A tyrosine on a strand marks the binding site on this target, a DUF6318 family protein from Demequina (the sequence may be a single domain). Nonpolar side chains lie beside it, with acidic residues around them. The binder is an 89-residue minibinder.

Target: MDFAMVVGMDVKNMAKALATGSAIAVFALGIAGCGGSDPITTYTPTPTAVTSPSESGSPSASASPSASPTADAAGLTDEELLEILPENAERSDLQGAVVTAEFFIQEFPKMFATGDTAVWDALSLPGCDFCESGRANALRYSDDGWIVTGGEVTHAPEITEANLQDDGSVVVLYPAIEAEILATAPGEPERSVKPKSYLNYYILLKSDGLIWRVIDVDVEEA

Starting binder: QKKEEKKLAKKKFKKILPELQKALKKFKKDKKEADENDPESKEKLKEAKREMREILKENKDFVKEFFFYKNSDFLKLKMLIFVIKVELK

Structure prediction before any mutation:
């Protein structure tokens, strides 16, 4: 199980997801020399009830499977996506980018819990290796019958930073805490990933004038 | 002693950050002007990528050294490096 991708975005686990471009992005972040390397955990901790303390405000957070009727072929419309996005995500300024970035990061564990990639796909731009790896792993775990719980992302005590680029794109640094992840499947031992206290998410986004979408993401342990 | 080292690192940071920002701006311009269907243009873009990677390599040791100060200036540098690496893809 590649839960290390959910938590740490380890270069080796990204390669297992067939996301070859992700290895290059993680390699480039190695210049900063972050020292936190958490091992992949396969232990079976005490089962924890799934909690979603900060749901995105979507009613039922799309309890439906991702196989909406032909909608997956067409995807979410901009109007449908805007109904799901949090307040202020429609703004074209730094606040809109930051709100959208936070929502996108918080969608990651929800996508694994439901196997529904519709929102993730709608916010992901082509060429985002992190986005493709997350999508592929969420679908694989769902197809293999794993029930994934936990992994909720909340804001760490540090301040979110955001910088406007010359071309109108925005880079966001979001300091995060990730809850423990548990996975179960019939006939398999329970797997778990320890909680992460301090992760730095780097997210690059661009707007089409209405919706911010993700160009790429990187994660490092602080 | 640590205060003197921190002061020197801030001086280096104030020099390096604008240099990287200028290099990124130049690289984005070169990328925007490139024609994917022109072999000569593709080779020029390949050279621009090589130049940008060399600039990152030349600053590698400073980035490692500056990491120990963990302040908002360090975070700005890491964010810029992330953007550069995305653009180099």
């Amino acid at each position: 199980m590649d839960f290390a991708m959910v938590v740490g975005m380890d270069v080796k686990n990204m390669a297992k997801a067939l996301a070859t471009g992700s290895a290059i992005a993680v390699f480039a972040l190695g210049i900063a020399g972050c020292g936190g390397s958490d091992p992949i955990t396969t232990y079976t901790p005490t089962p924890t009830a799934v909690t979603s303390p900060s749901e995105s405000g979507s009613p039922s957070a799309s309890a439906s499977p991702s196989a909406s009727p032909t909608a997956d072929a067409a995807g979410l419309t901009d109007e449908e996506l805007l109904e799901i996005l949090p307040e202020n995500a429609e703004r074209s300024d730094l606040q809109g980018a930051v709100v959208t970035a936070e929502f996108f990061i918080q969608e990651f564990p929800k996508m694994f819990a439901t196997g529904d990639t519709a929102v993730w796909d709608a916010l992901s731009l082509p060429g985002c290796d992190f986005c493709e790896s997350g999508r592929a792993n969420a679908l694989r775990y769902s197809d293999d019958g794993w029930i994934v719980t936990g992994g909720e992302v909340t804001h760490a005590p540090e301040i979110t930073e955001a910088n406007l680029q010359d071309d109108g794109s925005v880079v966001v640094l979001y300091p995060a805490i990730e809850a423990e992840i548990l996975a179960t499947a019939p006939g398999e031992p329970e797997r778990s990933v320890k909680p992460k206290s301090y992760l730095n998410y780097y997210i690059l986004l661009k707007s089409d004038g209405l919706i911010w979408r993700v160009i790429d993401v990187d994660v490092e342990e602080a | 002693q640590k205060k003197e080292e921190k002061k020197l690192a801030k001086k280096k940071f104030k020099k390096i950050l604008p240099e990287l920002q200028k290099a990124l701006k130049k690289f984005k311009k070169d990328k925007k002007e490139a024609d994917e269907n022109d072999p000569e243009s593709k080779e020029k873009l390949k050279e621009a990528k090589r130049e940008m990677r060399e600039i990152l390599k030349e600053n590698k040791d400073f980035v490692k050294e500056f990491f120990f100060y963990k302040n908002s200036d360090f975070l700005k540098l890491k964010m810029l490096i992330f953007v550069i690496k995305v653009e180099l893809k």

All structures and outcomes here are model predictions, and experiments might show something different.

The binder starts with helix 3 lying against the target's strands, including that tyrosine, Y202. Each step modifies the current lead, initially the starting design. Substitutions always belong to the binder, and the residues they contact belong to the target.

## Step 1: positions 82 and 89

The substitutions are F82->K and K89->I. F82, in helix 3, rests on target V171, Y202 to L204 and D216 to D218. The terminal K89 forms salt bridges with D129 and D216 and hydrogen-bonds to the G127 backbone. Predicted binding falls sharply, and no reliable placement emerges. Putting a charge on nonpolar surface and removing one from an acidic patch could each be costly.

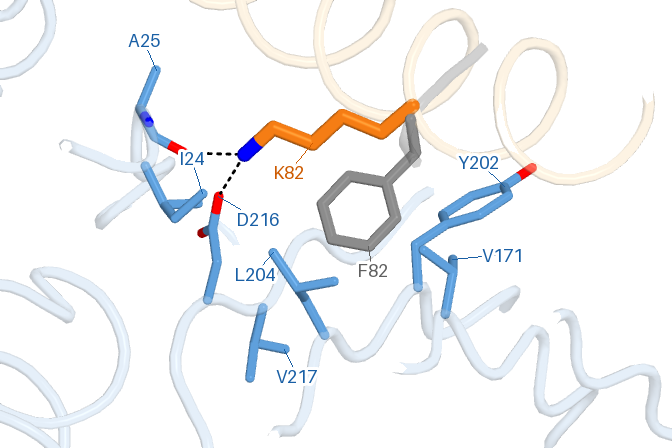
F82->K near target V171, Y202 and L204, with the old side chain gray, the new one orange and target residues blue. In every panel, a dashed line is a polar contact in that particular model; some don't hold up in repeat predictions, and the text doesn't count them.

## Step 2: positions 25 and 79

This step pairs K25->E with M79->I. K25, in helix 1, grazes target D166, while M79, in helix 3, covers E161 to N163, V171 to L173 and Y202. Predicted binding is weaker than the current lead's. In a different pose, I79 reaches only N163, V171 and L173, and E25 sits near the like-charged D166. Shorter reach and repulsion may both contribute.

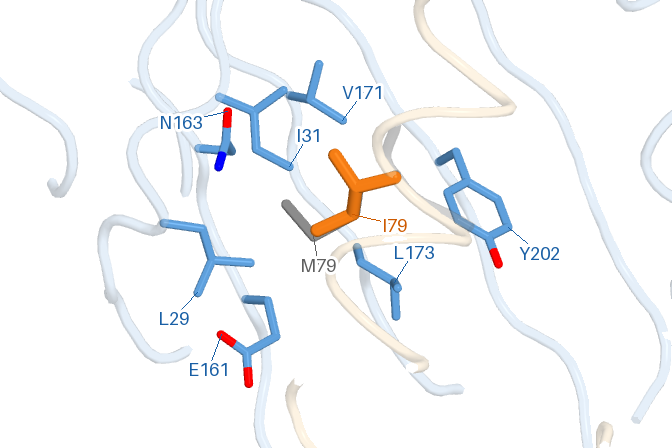
M79->I near target N163, V171, L173 and Y202, with the old binder overlaid on the new pose.

## Step 3: positions 72, 78 and 82

Consider S72->N, K78->E and F82->L, all in helix 3. S72 brushes target E161, K78 lies against Y202 and pairs with E220, and F82 spans the strands. The combination greatly worsens predicted binding and leaves the placement uncertain. E78 would probably repel E220, and leucine lacks the ring's broad face.

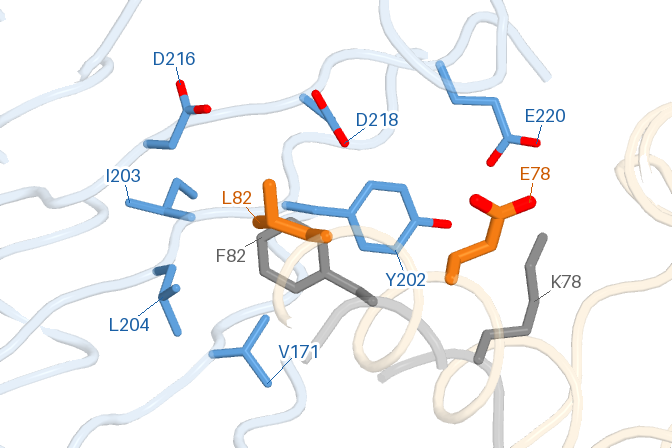
F82->L and K78->E near target Y202, L204 and E220.

## Step 4: positions 82 and 86

F82->L now accompanies V86->H, one turn along, where valine contacts target L204 and D216. The pair is a large setback for predicted binding. The binder sits differently: L82 loses V171 and D218, and H86 touches L204 and I215. Reduced coverage or the bulkier, more polar histidine could be responsible.

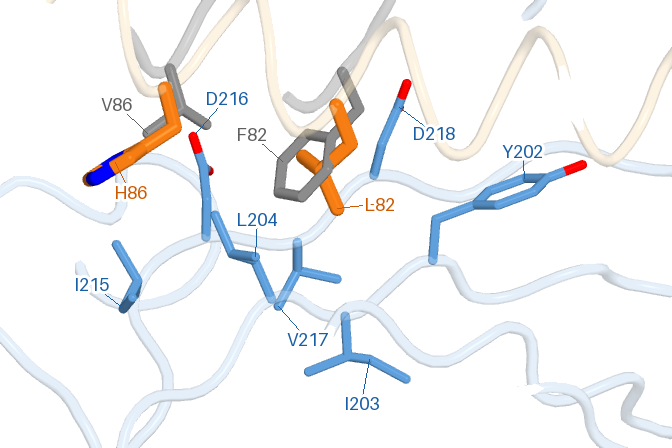
F82->L and V86->H near target Y202, L204 and I215, with the old binder overlaid on the new pose.

## Step 5: positions 60, 85 and 89

The substitutions are K60->L, K85->V and K89->R. K60, in helix 2, has no stable partner, K85 grazes target F27, and K89 binds the acidic patch. Predicted binding moves downward. In a shifted pose, L60 brushes V11 and M14, V85 makes no lasting contact, and R89 keeps both salt bridges but loses the G127 hydrogen bond. That loss may matter, as may removing positive charge near an acidic site.

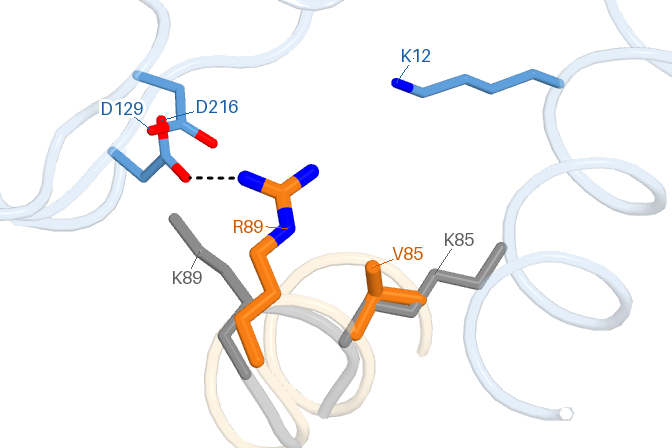
K89->R and K85->V with target K12, D129 and D216, with the old binder overlaid on the new pose.

## Step 6: positions 28 and 67

This step combines K28->F and F67->K. K28, in helix 1, forms a salt bridge with target D167, and the loop residue F67 has no regular contact. Predicted binding improves, and this variant becomes the current lead. The pose adjusts, with F28 lying across Q165 to D167, K67 just reaching E220, and binder K25 gaining a salt bridge with D166. Broader packing and the new ion pair plausibly outweigh the lost one, although neither substitution is tested alone.

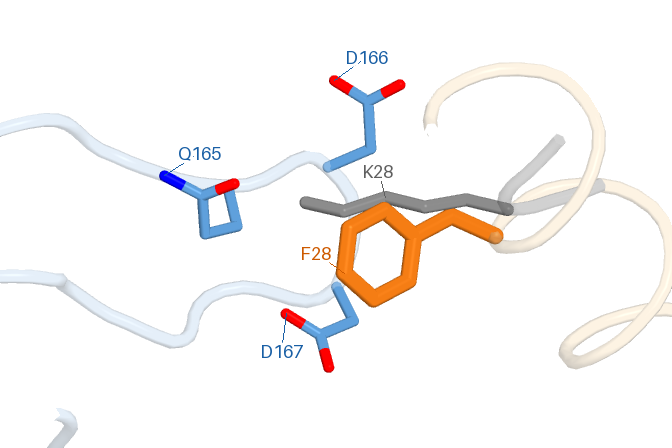
K28->F beside target Q165, D166 and D167.

## Step 7: positions 76, 79 and 80

Consider K76->I, M79->L and L80->N in helix 3. Only M79 has stable contacts, with target E161, V171 to L173 and Y202. Binding is predicted to worsen greatly, with no dependable pose. Branched leucine may fit less well than flexible methionine, and asparagine may destabilize the helix.

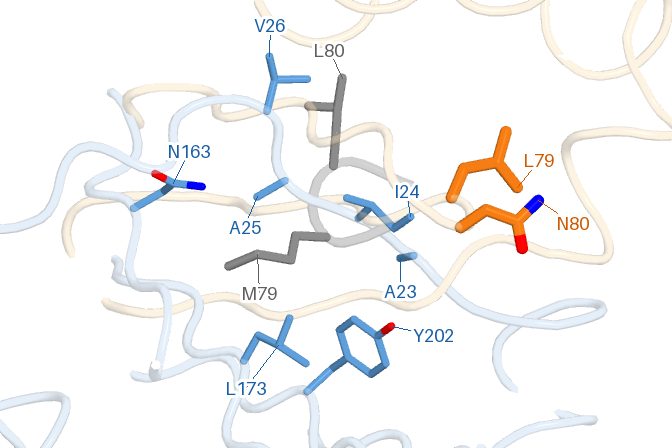
M79->L and L80->N near target N163, L173 and Y202, with the variant overlaid on the earlier pose.

## Step 8: positions 68, 79 and 89

F68->G alters a loop residue without a steady partner, M79->A truncates the methionine spanning the strands, and K89->R alters the lysine at the acidic patch. Together they are a setback for predicted binding. The pose shifts, and A79 retains only target Y202. R89 keeps G127 and D216 but loses D129, while binder K76 gains contact with E161. Lost packing at 79 is a likely contributor.

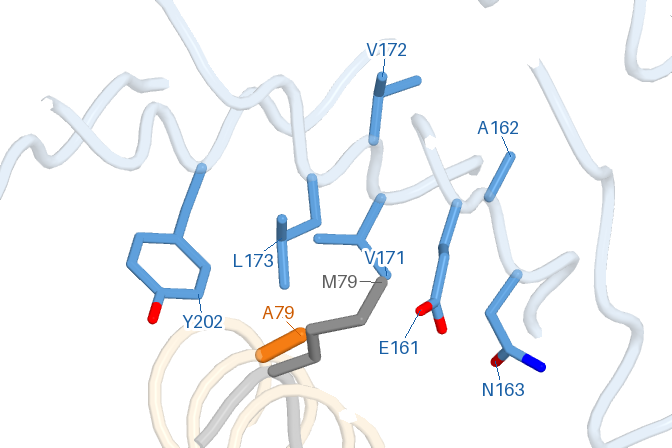
M79->A near target E161, V171, L173 and Y202.

## Step 9: positions 68, 80 and 82

The substitutions are F68->T, L80->R and F82->Y. Of the old residues, only F82 consistently touches the target, around Y202 and L204. Predicted binding drops steeply. In a different pose, Y82 hydrogen-bonds to D216 and the Y202 backbone but loses I203 and V217, while T68 and R80 find no partner. The hydroxyl may disturb a close fit, or losing L80 may affect the binder's fold.

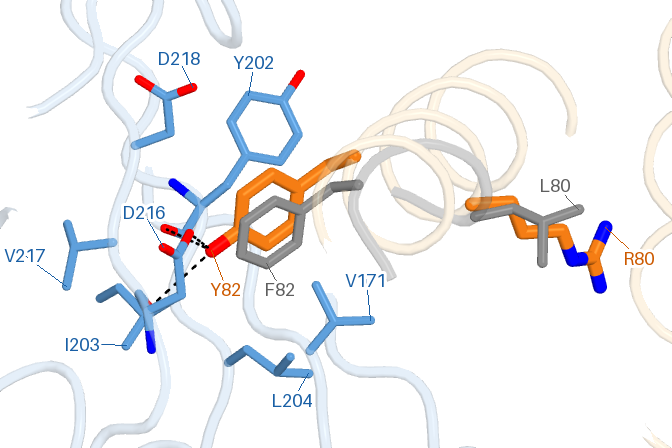
F82->Y and L80->R near target Y202, L204 and D216.

## Step 10: positions 68 and 76

This step pairs F68->G with K76->A, and neither old residue has a stable target contact. Predicted binding is essentially unchanged, so the current lead stays. Neither replacement engages the target, although the pose differs. This tolerance suggests that the loss in step 8 comes from positions 79 or 89.

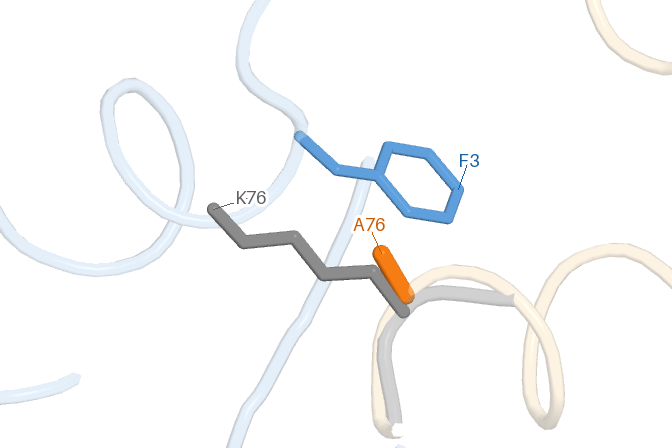
K76->A with target F3, with the old binder overlaid on the new pose.

## Step 11: positions 64 and 85

Consider K64->P in helix 2 and K85->E in helix 3, where neither lysine holds a target contact. The pair greatly worsens predicted binding. The pose changes, but neither new residue touches the target steadily, so contacts do not explain the result. Proline may disrupt the helix, and added negative charge may be unfavorable near this site.

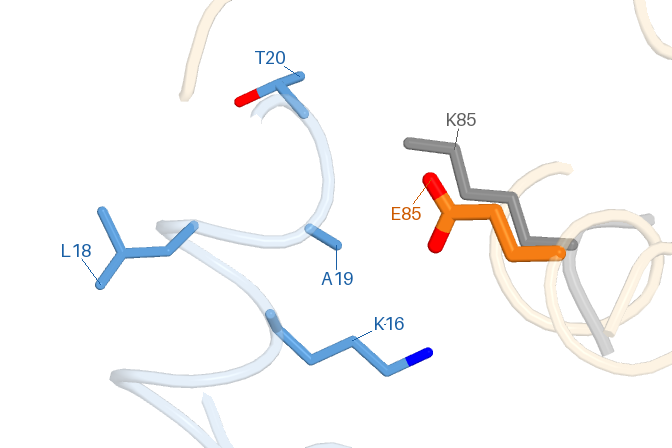
K85->E with target K16, L18, A19 and T20.

## Step 12: positions 68, 78 and 81

The substitutions are F68->N, K78->H and I81->V. Only K78 engages the target, at Y202 and E220. The set is about neutral for predicted binding and is not carried forward. In a shifted pose, H78 contacts both residues and hydrogen-bonds to D218, while binder K67 takes up a salt bridge with E220. These contacts may compensate for the lysine.

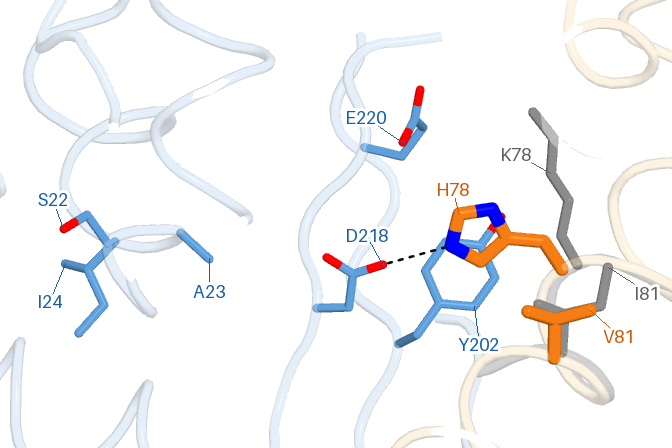
K78->H and I81->V near target Y202, D218 and E220.

## Step 13: positions 18, 66 and 76

This step introduces P18->K in helix 1, F66->Q in the loop and K76->R in helix 3. None of the old residues has a lasting target contact. Predicted binding rises, making this variant the current lead. The pose shifts, R76 lightly touches target E161, and binder Y69 settles against A222. K18 and Q66 make no stable contact, so the gain may be indirect, perhaps through a more regular helix 1 or a repositioned loop.

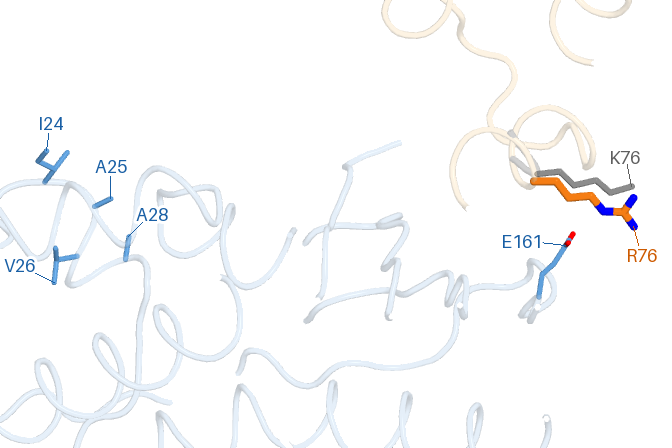
K76->R near target E161.

## Step 14: positions 80, 83 and 89

The substitutions are L80->I, V83->A and K89->F. L80 grazes target Q165, V83 rests against Q165 and V171, and K89 binds G127, D129 and D216. Predicted binding is much weaker than the current lead's, and the placement is unresolved. Alanine probably leaves a gap, and phenylalanine cannot form salt bridges.

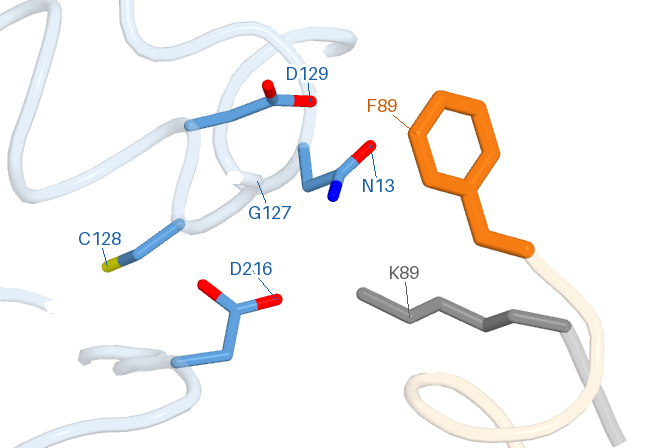
K89->F near target G127, D129 and D216.

## Step 15: positions 50, 70 and 79

Consider R50->E, K70->N and M79->A. R50, in helix 2, has no steady partner, the loop residue K70 pairs with target E158, and M79 covers E161, A162, V171 to L173 and Y202. Predicted binding worsens greatly. The pose shifts, A79 again retains only Y202, and neither E50 nor N70 holds a contact. Lost packing and the lost salt bridge probably add together.

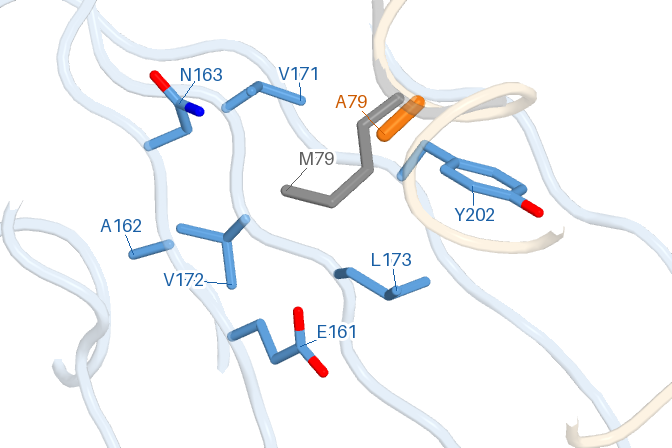
M79->A near target A162, V171, L173 and Y202.

## Final design and site preferences

The best design comes from step 13 and carries P18->K, K28->F, F66->Q, F67->K and K76->R. Its interface is modelled with confidence, and its predicted binding is far better than the start's.

Final binder: QKKEEKKLAKKKFKKILKELQKALKKFFKDKKEADENDPESKEKLKEAKREMREILKENKDFVKEQKFYKNSDFLRLKMLIFVIKVELK

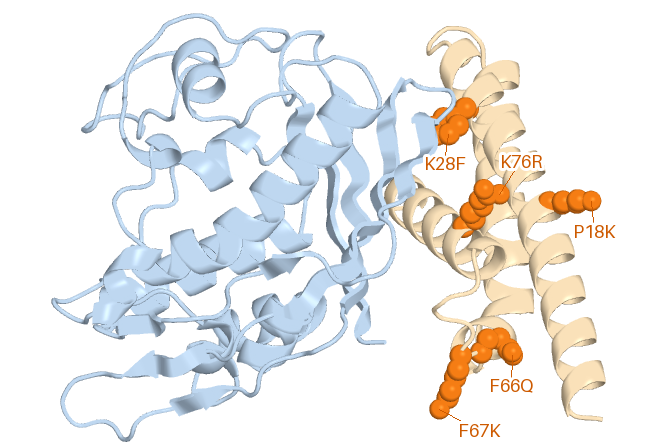
The final complex, with the target pale blue, the binder pale orange and side chains that differ from the start as orange spheres.

The predictions favor a nonpolar face on binder helix 3, with flexible methionine at 79 and phenylalanine at 82 covering target V171, L173, Y202 and L204, supported by L75, V83 and V86. Every variant replacing M79 or F82 fares worse, even with similar side chains, although each also carries other substitutions.

Around this core, they favor binder lysines facing target acids: K25 with D166, K70 with E158, K78 with E220, and K89 with D129 and D216. Histidine appears tolerable at 78, whereas neither arginine variant at 89 matches the lead. Phenylalanine appears to suit position 28, against the target's Q165 to D167, and position 68 seems permissive.

The predictions argue against shrinking or adding polarity to the core, placing glutamate opposite target acids, making position 89 nonpolar, and probably introducing proline into a helix.